# Side-chain choices in a minibinder for a SOUL heme-binding protein

A phenylalanine in a proline-rich loop is the landmark of this site on the target, a SOUL heme-binding protein from Clostridiaceae. Every structure and binding effect described here is computed, not measured.

Target sequence: MGRYESPEYRVKEKEGAFEIREYQEYYVVKYKENEDPMNSGGFQTLFRYISKNNEKEAKISMTVPVIEKKEEEVYTMAFVLPKEHLHDIPLPKDKRLSIEKIEEGYYAAITFSGVSSGKVEKEQETRLKEWISKKGYEVSGETRVAYYNPPFIPGLFRRNEIWIPVRRSKE

Starting minibinder, 80 residues: QERGPDDLTIDEVFDLLYEIINRFDAGDTEGSRRRFQELLERTKRSNFGGDEDVAERLIEFLEMAVEVADLLERLLRALQ

In silico complex, binder last:
């Protein structure tokens, strides 16, 4: 198993599992789930897109992480697009997919391993928010969960992160 | 649309994959390589609505799953 491409960032602060990161801009292909989470075809739909189900019939390399975000009652799932496609990004054929530019910015992140469940993710999010406040930053956007392993990796061996957009509290 | 017992859809491939991992996470760790190998062989026999590109990509994905499962079985055996 080789290394997968991922969004580039510079570490601004680090304390154990906690980091403040400055991410460079990147692009994602995003699936938006409008209904019951049990009707989740997001990974499969994104998998089709990178497997030539796009207007260019391009095979797109797998990347990490897979990014999930909850906005109100809607979940989104996104694959990071590799740099080699940035100047001519294949448009999706599936209407549930969209291409989104993620602007450069600051994020707080906490790394954790093991089985990731809603409860565990919420616990890590709470820990991260407490740390953000202590470091003199404030939350500036929605929480993301980042999964760094393919679905065939047992939970015990998985690397997961919580990402929260931040800005400094004091200008 | 006429599907034999081994003609999986994409969703069924992922459902079975998750089932294998859920069993591993619950402590049923032995046989995971065999289960992934069986899923791989069923996937090779599946048509996916004639979408050869998806089939190829799924086969590559499951080949990695078999390799990882084999490695994990050897690792777990070595730790006992």
């Amino acid at each position: 198993m080789g290394r997968y491409e991922s969004p580039e960032y510079r570490v601004k602060e680090k304390e154990g599992a906690f980091e403040i990161r400055e991410y460079q801009e990147y692009y994602v292909v995003k699936y938006k789930e409008n209904e019951d989470p049990m009707n989740s075809g997001g990974f499969q739909t994104l998998f089709r897109y990178i497997s030539k189900n796009n207007e260019k019939e391009a095979k797109i390399s797998m990347t990490v992480p897979v990014i999930e975000k909850k906005e109100e009652e809607v979940y989104t799932m996104a694959f990071v697009l590799p740099k080699e496609h940035l100047h001519d990004i294949p448009l999706p054929k599936d209407k549930r997919l969209s291409i989104e530019k993620i602007e450069e910015g600051y994020y707080a992140a906490i790394t954790f391993s093991g089985v990731s469940s809603g409860k565990v993710e919420k616990e890590q999010e709470t820990r991260l928010k407490e740390w953000i406040s202590k470091k003199g930053y404030e939350v500036s956007g929605e929480t993301r969960v980042a999964y760094y392993n393919p679905p065939f990796i047992p939970g015990l061996f998985r690397r997961n992160e919580i990402w929260i957009p931040v800005r400094r509290s004091k200008e | 649309q006429e599907r034999g017992p081994d003609d999986l859809t994409i969703d069924e491939v992922f459902d079975l994959l998750y089932e294998i991992i859920n069993r591993f996470d619950a402590g049923d760790t032995e046989g995971s390589r065999r289960r992934f190998q069986e899923l791989l062989e069923r996937t090779k026999r599946s048509n996916f609505g004639g979408d050869e590109d998806v089939a190829e990509r799924l086969i590559e994905f499951l080949e990695m799953a078999v390799e990882v499962a084999d490695l994990l079985e050897r690792l777990l055996r070595a730790l006992q």

That phenylalanine is target F152, and all three binder helices reach it in the starting model. Binder helices 1 and 3 also meet a target helix carrying F43, Q44, F47 and R48. Each trial is compared with the template, the best design up to that point.

## Trial 1

Problem: What happens when the binder takes D51E in a loop and V68A in helix 3?

Solution: The modelled interface improves greatly, and both mutations enter the template. Binder D51 has no stable partner, whereas the longer E51 forms a salt bridge with target R48. Binder V68 rests against target F152 and I153, but A68 only grazes I153. Elsewhere, binder D25 pairs with target R158 and binder V54 meets target F47 and S51, while binder L17 and F61 lose some packing. Neither mutation can take the credit alone.

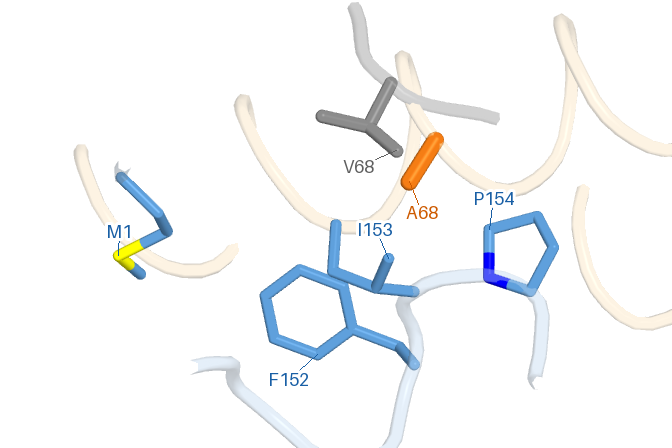
Binder V68A, with the old side chain gray, the new one orange, and target M1, F152, I153 and P154 blue. Throughout, dashed lines are the polar contacts of just the one model drawn; some don't hold up in repeat predictions, and the text doesn't count them.

## Trial 2

Problem: How does the binder fare with F24W in helix 1 and M64F in helix 3?

Solution: It ranks far lower, and the template stands. Binder W24 lies against target P154 just as F24 does. Binder M64 only brushes target Y4 and F152, while F64 reaches target M1 and I153. The added bulk may fit poorly, but the contacts do not reveal which mutation is responsible.

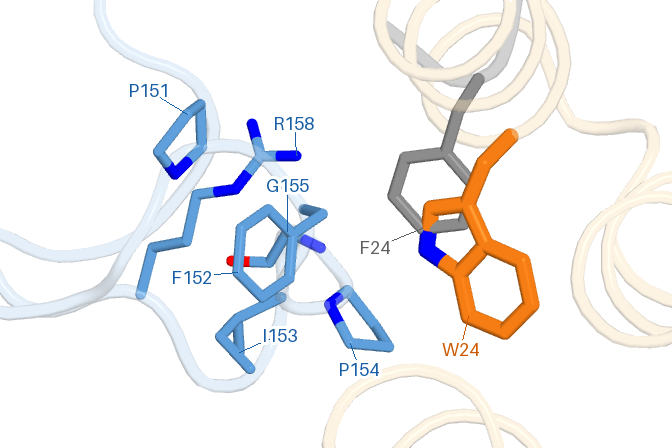
Binder F24W beside target P151, F152, I153, P154, G155 and R158.

## Trial 3

Problem: What does L17G do in binder helix 1?

Solution: It is predicted to strengthen binding and is carried forward. In the template, binder L17 has no lasting target contact, and G17 only skims target F152. However, binder Y18 and L62 now meet F152, and binder F61 regains target P151. Removing the leucine may let the target loop settle among these neighbours, outweighing losses such as the salt bridge from binder E60 to target K59.

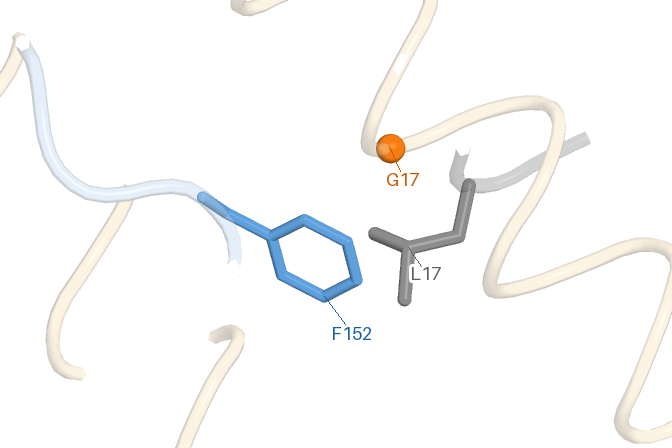
Binder L17G near target F152.

## Trial 4

Problem: R57D reverses a charge in binder helix 3. What follows?

Solution: The ranking is about the same, so R57 stays. The arginine lies along target F47, I50 and K59 and hydrogen-bonds to S51 and the backbone of I50 and I60, but it puts a positive charge near K59. Aspartate gives up the backbone bonds and forms a salt bridge with that lysine. The gain and loss plausibly cancel.

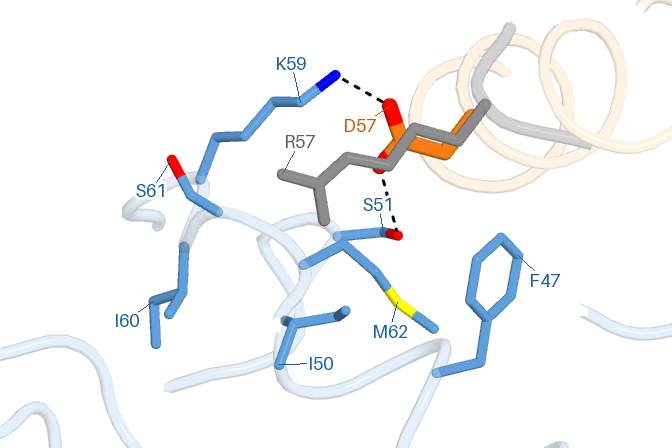
Binder R57D among target F47, I50, S51, K59 and I60.

## Trial 5

Problem: What is the effect of A65G in binder helix 3?

Solution: Predicted binding is essentially unchanged, and the template keeps A65. The alanine methyl group sits against target F152, which glycine hardly reaches. That small contact appears to contribute little.

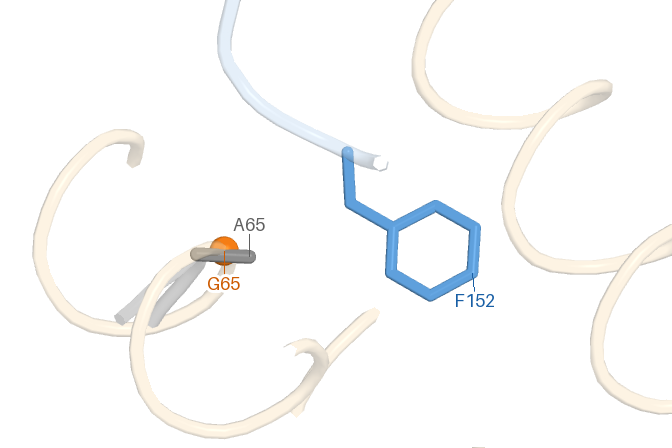
Binder A65G next to target F152.

## Trial 6

Problem: How does F14N in binder helix 1 compare with the template?

Solution: It is expected to hurt and is not kept. Binder F14 spans target F43, Q44, F47 and F152, whereas N14 retains only Q44. A short polar amide probably cannot replace a ring that links the aromatic residues of the target's helix and loop.

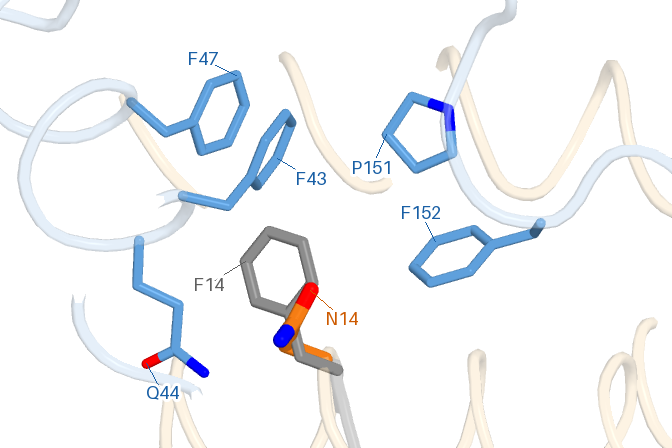
Binder F14N with target F43, Q44, F47, P151 and F152.

## Trial 7

Problem: What does F14H do at the same binder position?

Solution: The modelled interface deteriorates, so F14 remains. Histidine contacts target F43 and Q44 and adds a hydrogen bond to Q44, but it loses F47 and F152. Both replacements give up those same rings, suggesting that hydrophobic coverage matters more here than a polar bond.

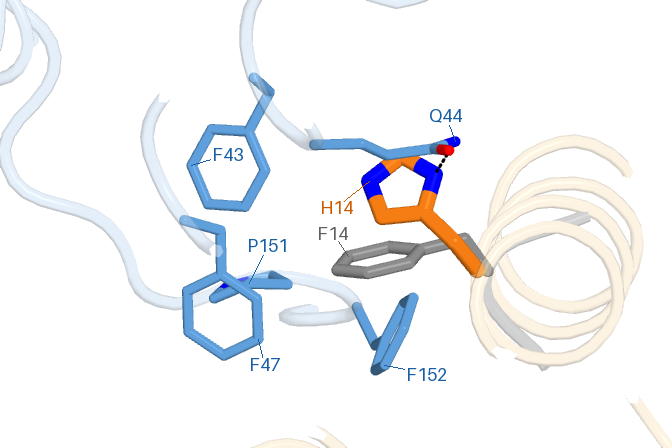
Binder F14H with target F43, Q44, F47, P151 and F152.

## Trial 8

Problem: Where does V54Q in binder helix 3 rank?

Solution: It comes out about level with the template, which retains V54. Glutamine covers target F47, R48 and S51 as valine does. Binder L58 gains contact with F47, while target R48 loses its packing with binder I10 and its salt bridge with binder E51. That bridge therefore seems dispensable, at least in this setting.

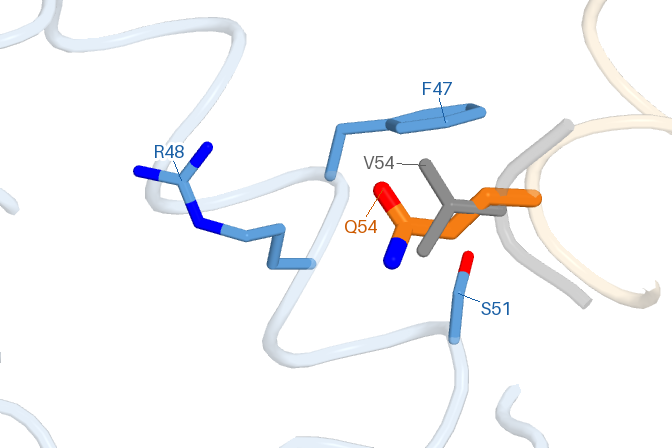
Binder V54Q facing target F47, R48 and S51.

## Trial 9

Problem: What comes of L62Y in binder helix 3?

Solution: The mutation is predicted to weaken binding and is set aside. Leucine and tyrosine both contact target F152, while binder L58 trades F152 for target F47. The larger, more polar ring may disturb the packing around F152, though the contacts give no clear cause.

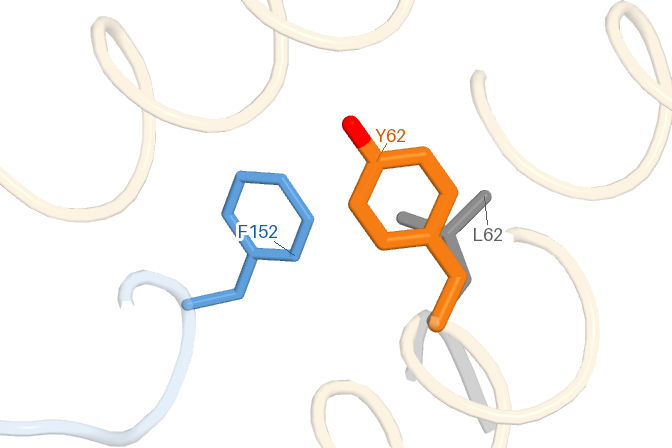
Binder L62Y beside target F152.

## Trial 10

Problem: How does the design respond to F61L in binder helix 3?

Solution: It ranks higher, and L61 joins the template. Binder F61 touches target F47, M62, P150, P151 and F152, and leucine keeps F47, M62 and P151. The hydrogen bond from binder R57 to target S51 also disappears. Lost contacts do not explain a gain, but a smaller hydrophobic side chain may fit more easily between the target's helix and loop.

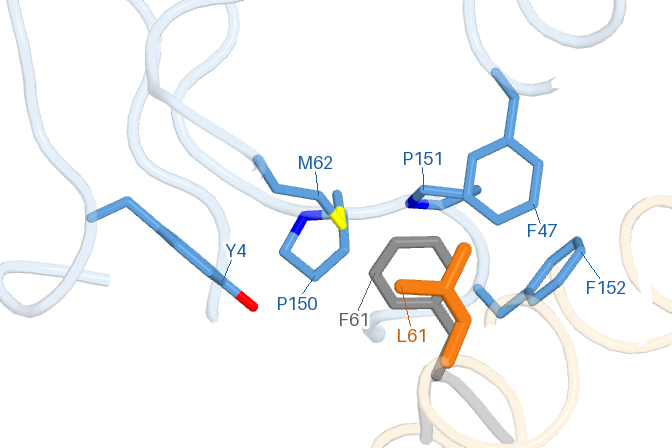
Binder F61L among target Y4, F47, M62, P150, P151 and F152.

## Trial 11

Problem: What happens with E51D in the binder loop and V54E in helix 3?

Solution: The modelled interface deteriorates sharply, and neither mutation is kept. Binder E51 pairs with target R48, whereas D51 lies against target K52, which loses its salt bridge with binder D53. Binder E54 scarcely reaches target F47, R48 and S51, the patch that valine covers. Both the rearranged salt bridges and a charge beside the F47 ring could be costly, and this trial cannot separate them.

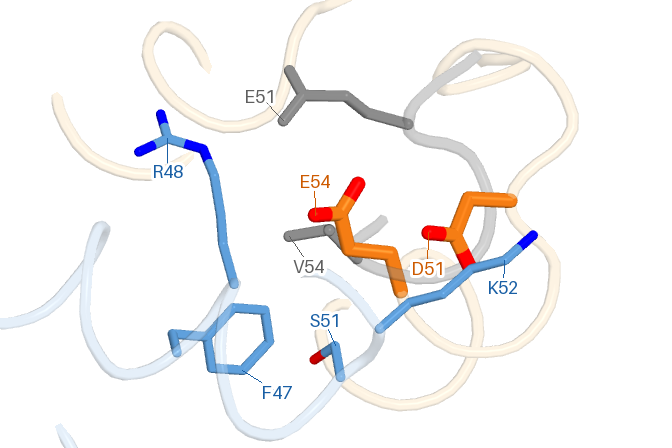
Binder V54E and E51D with target F47, R48, S51 and K52.

## Trial 12

Problem: What is the effect of G17Y in binder helix 1?

Solution: It is expected to hurt badly, so G17 stays. Where glycine only skims target F152, tyrosine presses against P151 and F152 and hydrogen-bonds to their backbone. Binder L61 and M64 gain contact with F152, but binder F14 and Y18 lose it, and binder I21 loses target I153. Since glycine also outranks leucine, bulk here probably keeps the target loop from settling against helix 1.

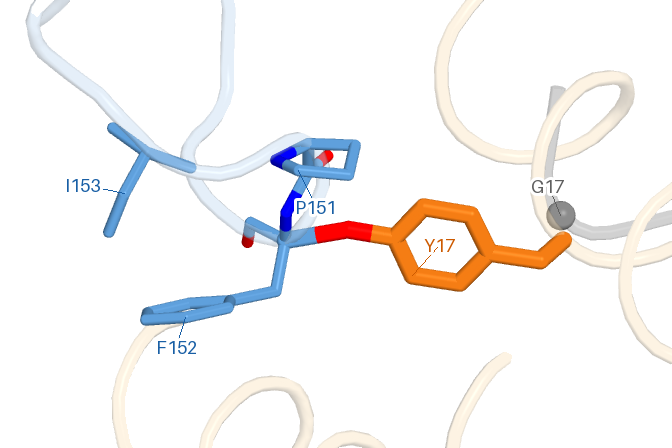
Binder G17Y beside target P151, F152 and I153.

## Trial 13

Problem: How does the binder fare with D25N in helix 1 and R57N in helix 3?

Solution: Predicted binding hardly moves, and the template is unchanged. Like D25, binder N25 contacts target V115 and hydrogen-bonds to the G155 backbone, but it lacks the salt bridge with R158. Binder N57 keeps target F47 and exchanges arginine's backbone bonds for hydrogen bonds to target S51 and K59. Either both amides are tolerated or their effects offset each other.

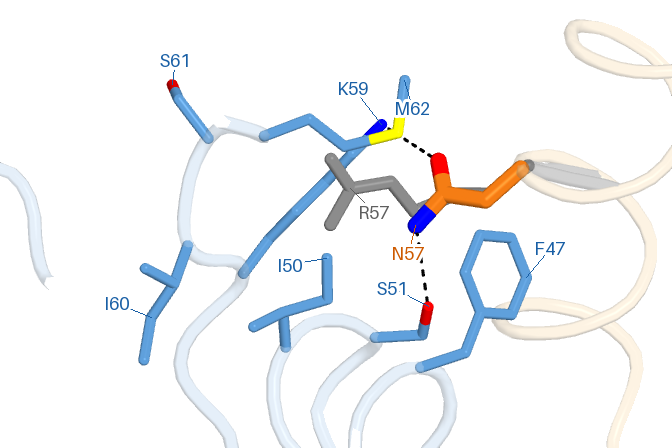
Binder R57N among target F47, I50, S51, K59 and I60.

## Trial 14

Problem: What does D25F do in binder helix 1?

Solution: It is predicted to weaken binding greatly and is dropped. Phenylalanine lies against target V115 and R158, but it can form neither aspartate's hydrogen bond to the G155 backbone nor its salt bridge. Binder A68 and L71 also lose target F157. The asparagine variant keeps the backbone bond and holds its rank, so a small hydrogen-bonding group may matter more than charge.

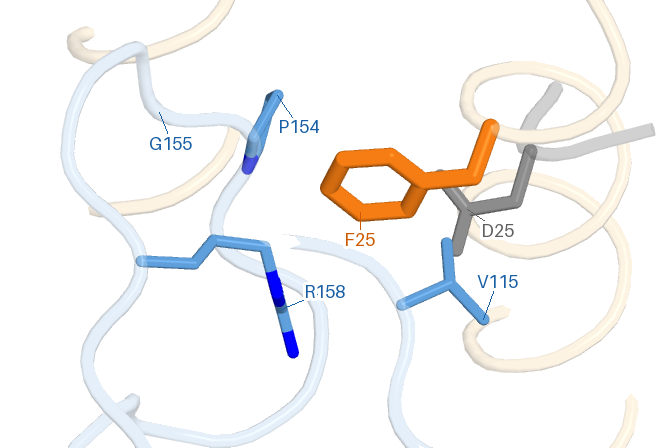
Binder D25F with target V115, P154, G155 and R158.

## Trial 15

Problem: With L61 now in the template, where does binder R57D rank?

Solution: It ranks about the same, and R57 remains. Aspartate loses the bonds to the backbone of target I50 and I60, but it contacts F47, hydrogen-bonds to S51 and forms a salt bridge with K59. This part of the target appears to accept several polar arrangements.

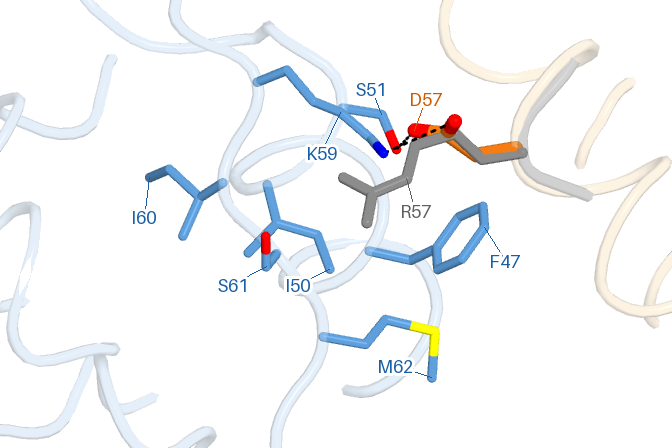
Binder R57D near target F47, I50, S51, K59 and I60.

## Trial 16

Problem: What comes of combining I21F and D25K in binder helix 1?

Solution: The pair ranks far lower and is not carried forward. Binder F21 keeps isoleucine's contacts with target F152, I153 and P154 and adds R158. Binder K25 loses aspartate's hold on target V115, G155 and R158, and binder A68 and L71 again lose target F157. The missing backbone bond and repulsion from R158 are plausible causes, although crowding by F21 cannot be excluded.

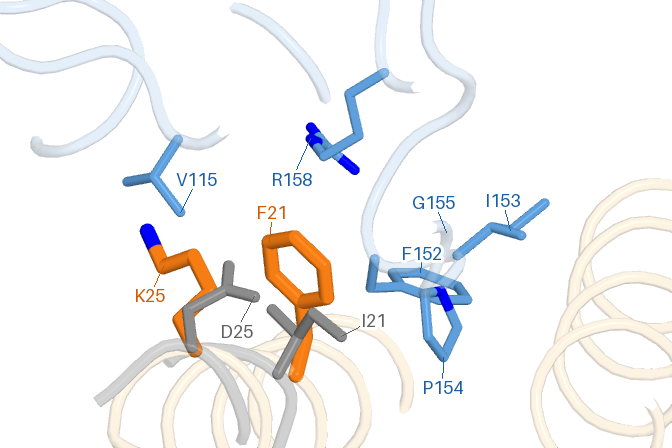
Binder I21F and D25K with target V115, F152, I153, P154, G155 and R158.

## Trial 17

Problem: How does L75Y, late in binder helix 3, affect the design?

Solution: It is expected to make little difference, and L75 is retained. Leucine only grazes target F157, and tyrosine makes no consistent target contact. The position seems too peripheral for this exchange to matter.

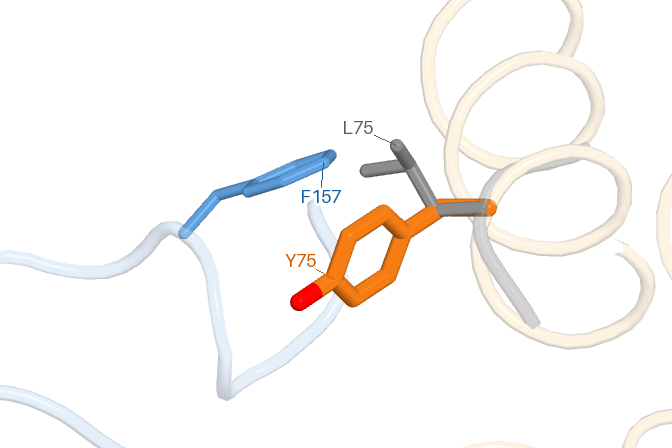
Binder L75Y near target F157.

## Trial 18

Problem: What is the effect of F24I in binder helix 1?

Solution: The modelled interface improves, and I24 enters the template. Both side chains rest on target P154, so the contacts leave the gain unexplained. A compact aliphatic group may suit the proline better. That would agree with the low rank of the tryptophan variant, although it also carries M64F.

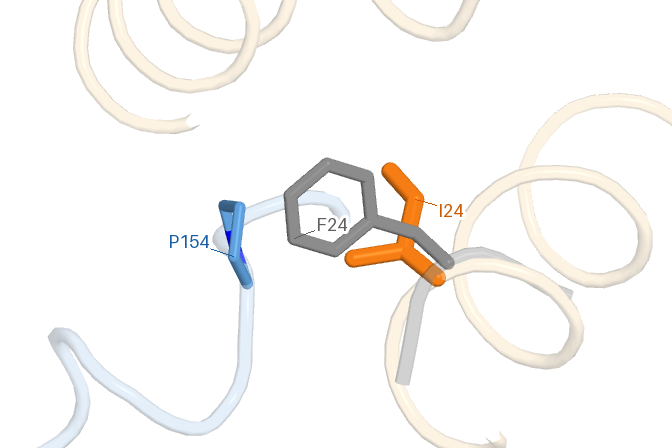
Binder F24I beside target P154.

## What this target wants from a binder

The best design overall carries L17G, F24I, D51E, F61L and V68A. It ranks far higher than the start, and its interface is predicted with confidence.

Final sequence: QERGPDDLTIDEVFDLGYEIINRIDAGDTEGSRRRFQELLERTKRSNFGGEEDVAERLIELLEMAVEAADLLERLLRALQ

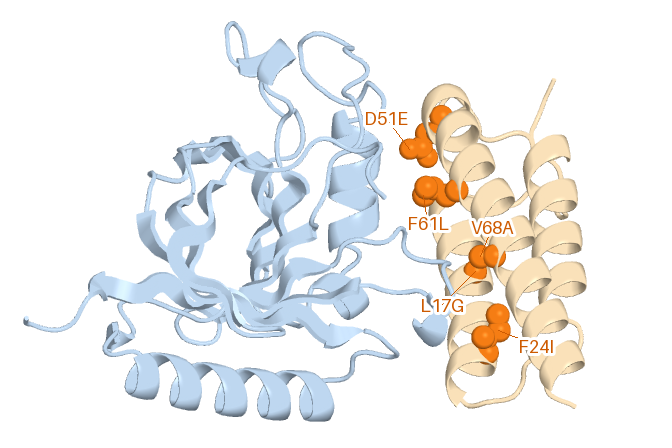
The final complex, with the target pale blue, the binder pale orange and the side chains that differ from the start as orange spheres.

The predictions favor a roomy hydrophobic cradle for target F152, lined by binder F14, Y18, I21, F36, L62 and A65, with glycine leaving space at position 17. Binder F14 also reaches target F43 and F47, and it outranks both polar replacements. Medium-sized aliphatic residues are preferred to phenylalanine at binder position 24, against target P154, and at position 61, against target F47, M62 and P151. Binder E51 and A68 are supported only as a pair.

Around this core, the models favor a small hydrogen-bonding side chain at binder position 25, facing the backbone of target G155. Binder position 54 accepts valine or glutamine beside target F47, and position 57 tolerates polar residues of either charge.

The predictions argue against tyrosine at binder position 17 or 62, polar residues at 14, and phenylalanine at 25. The combinations F24W with M64F, E51D with V54E, and I21F with D25K are also best avoided, since each is expected to weaken binding greatly.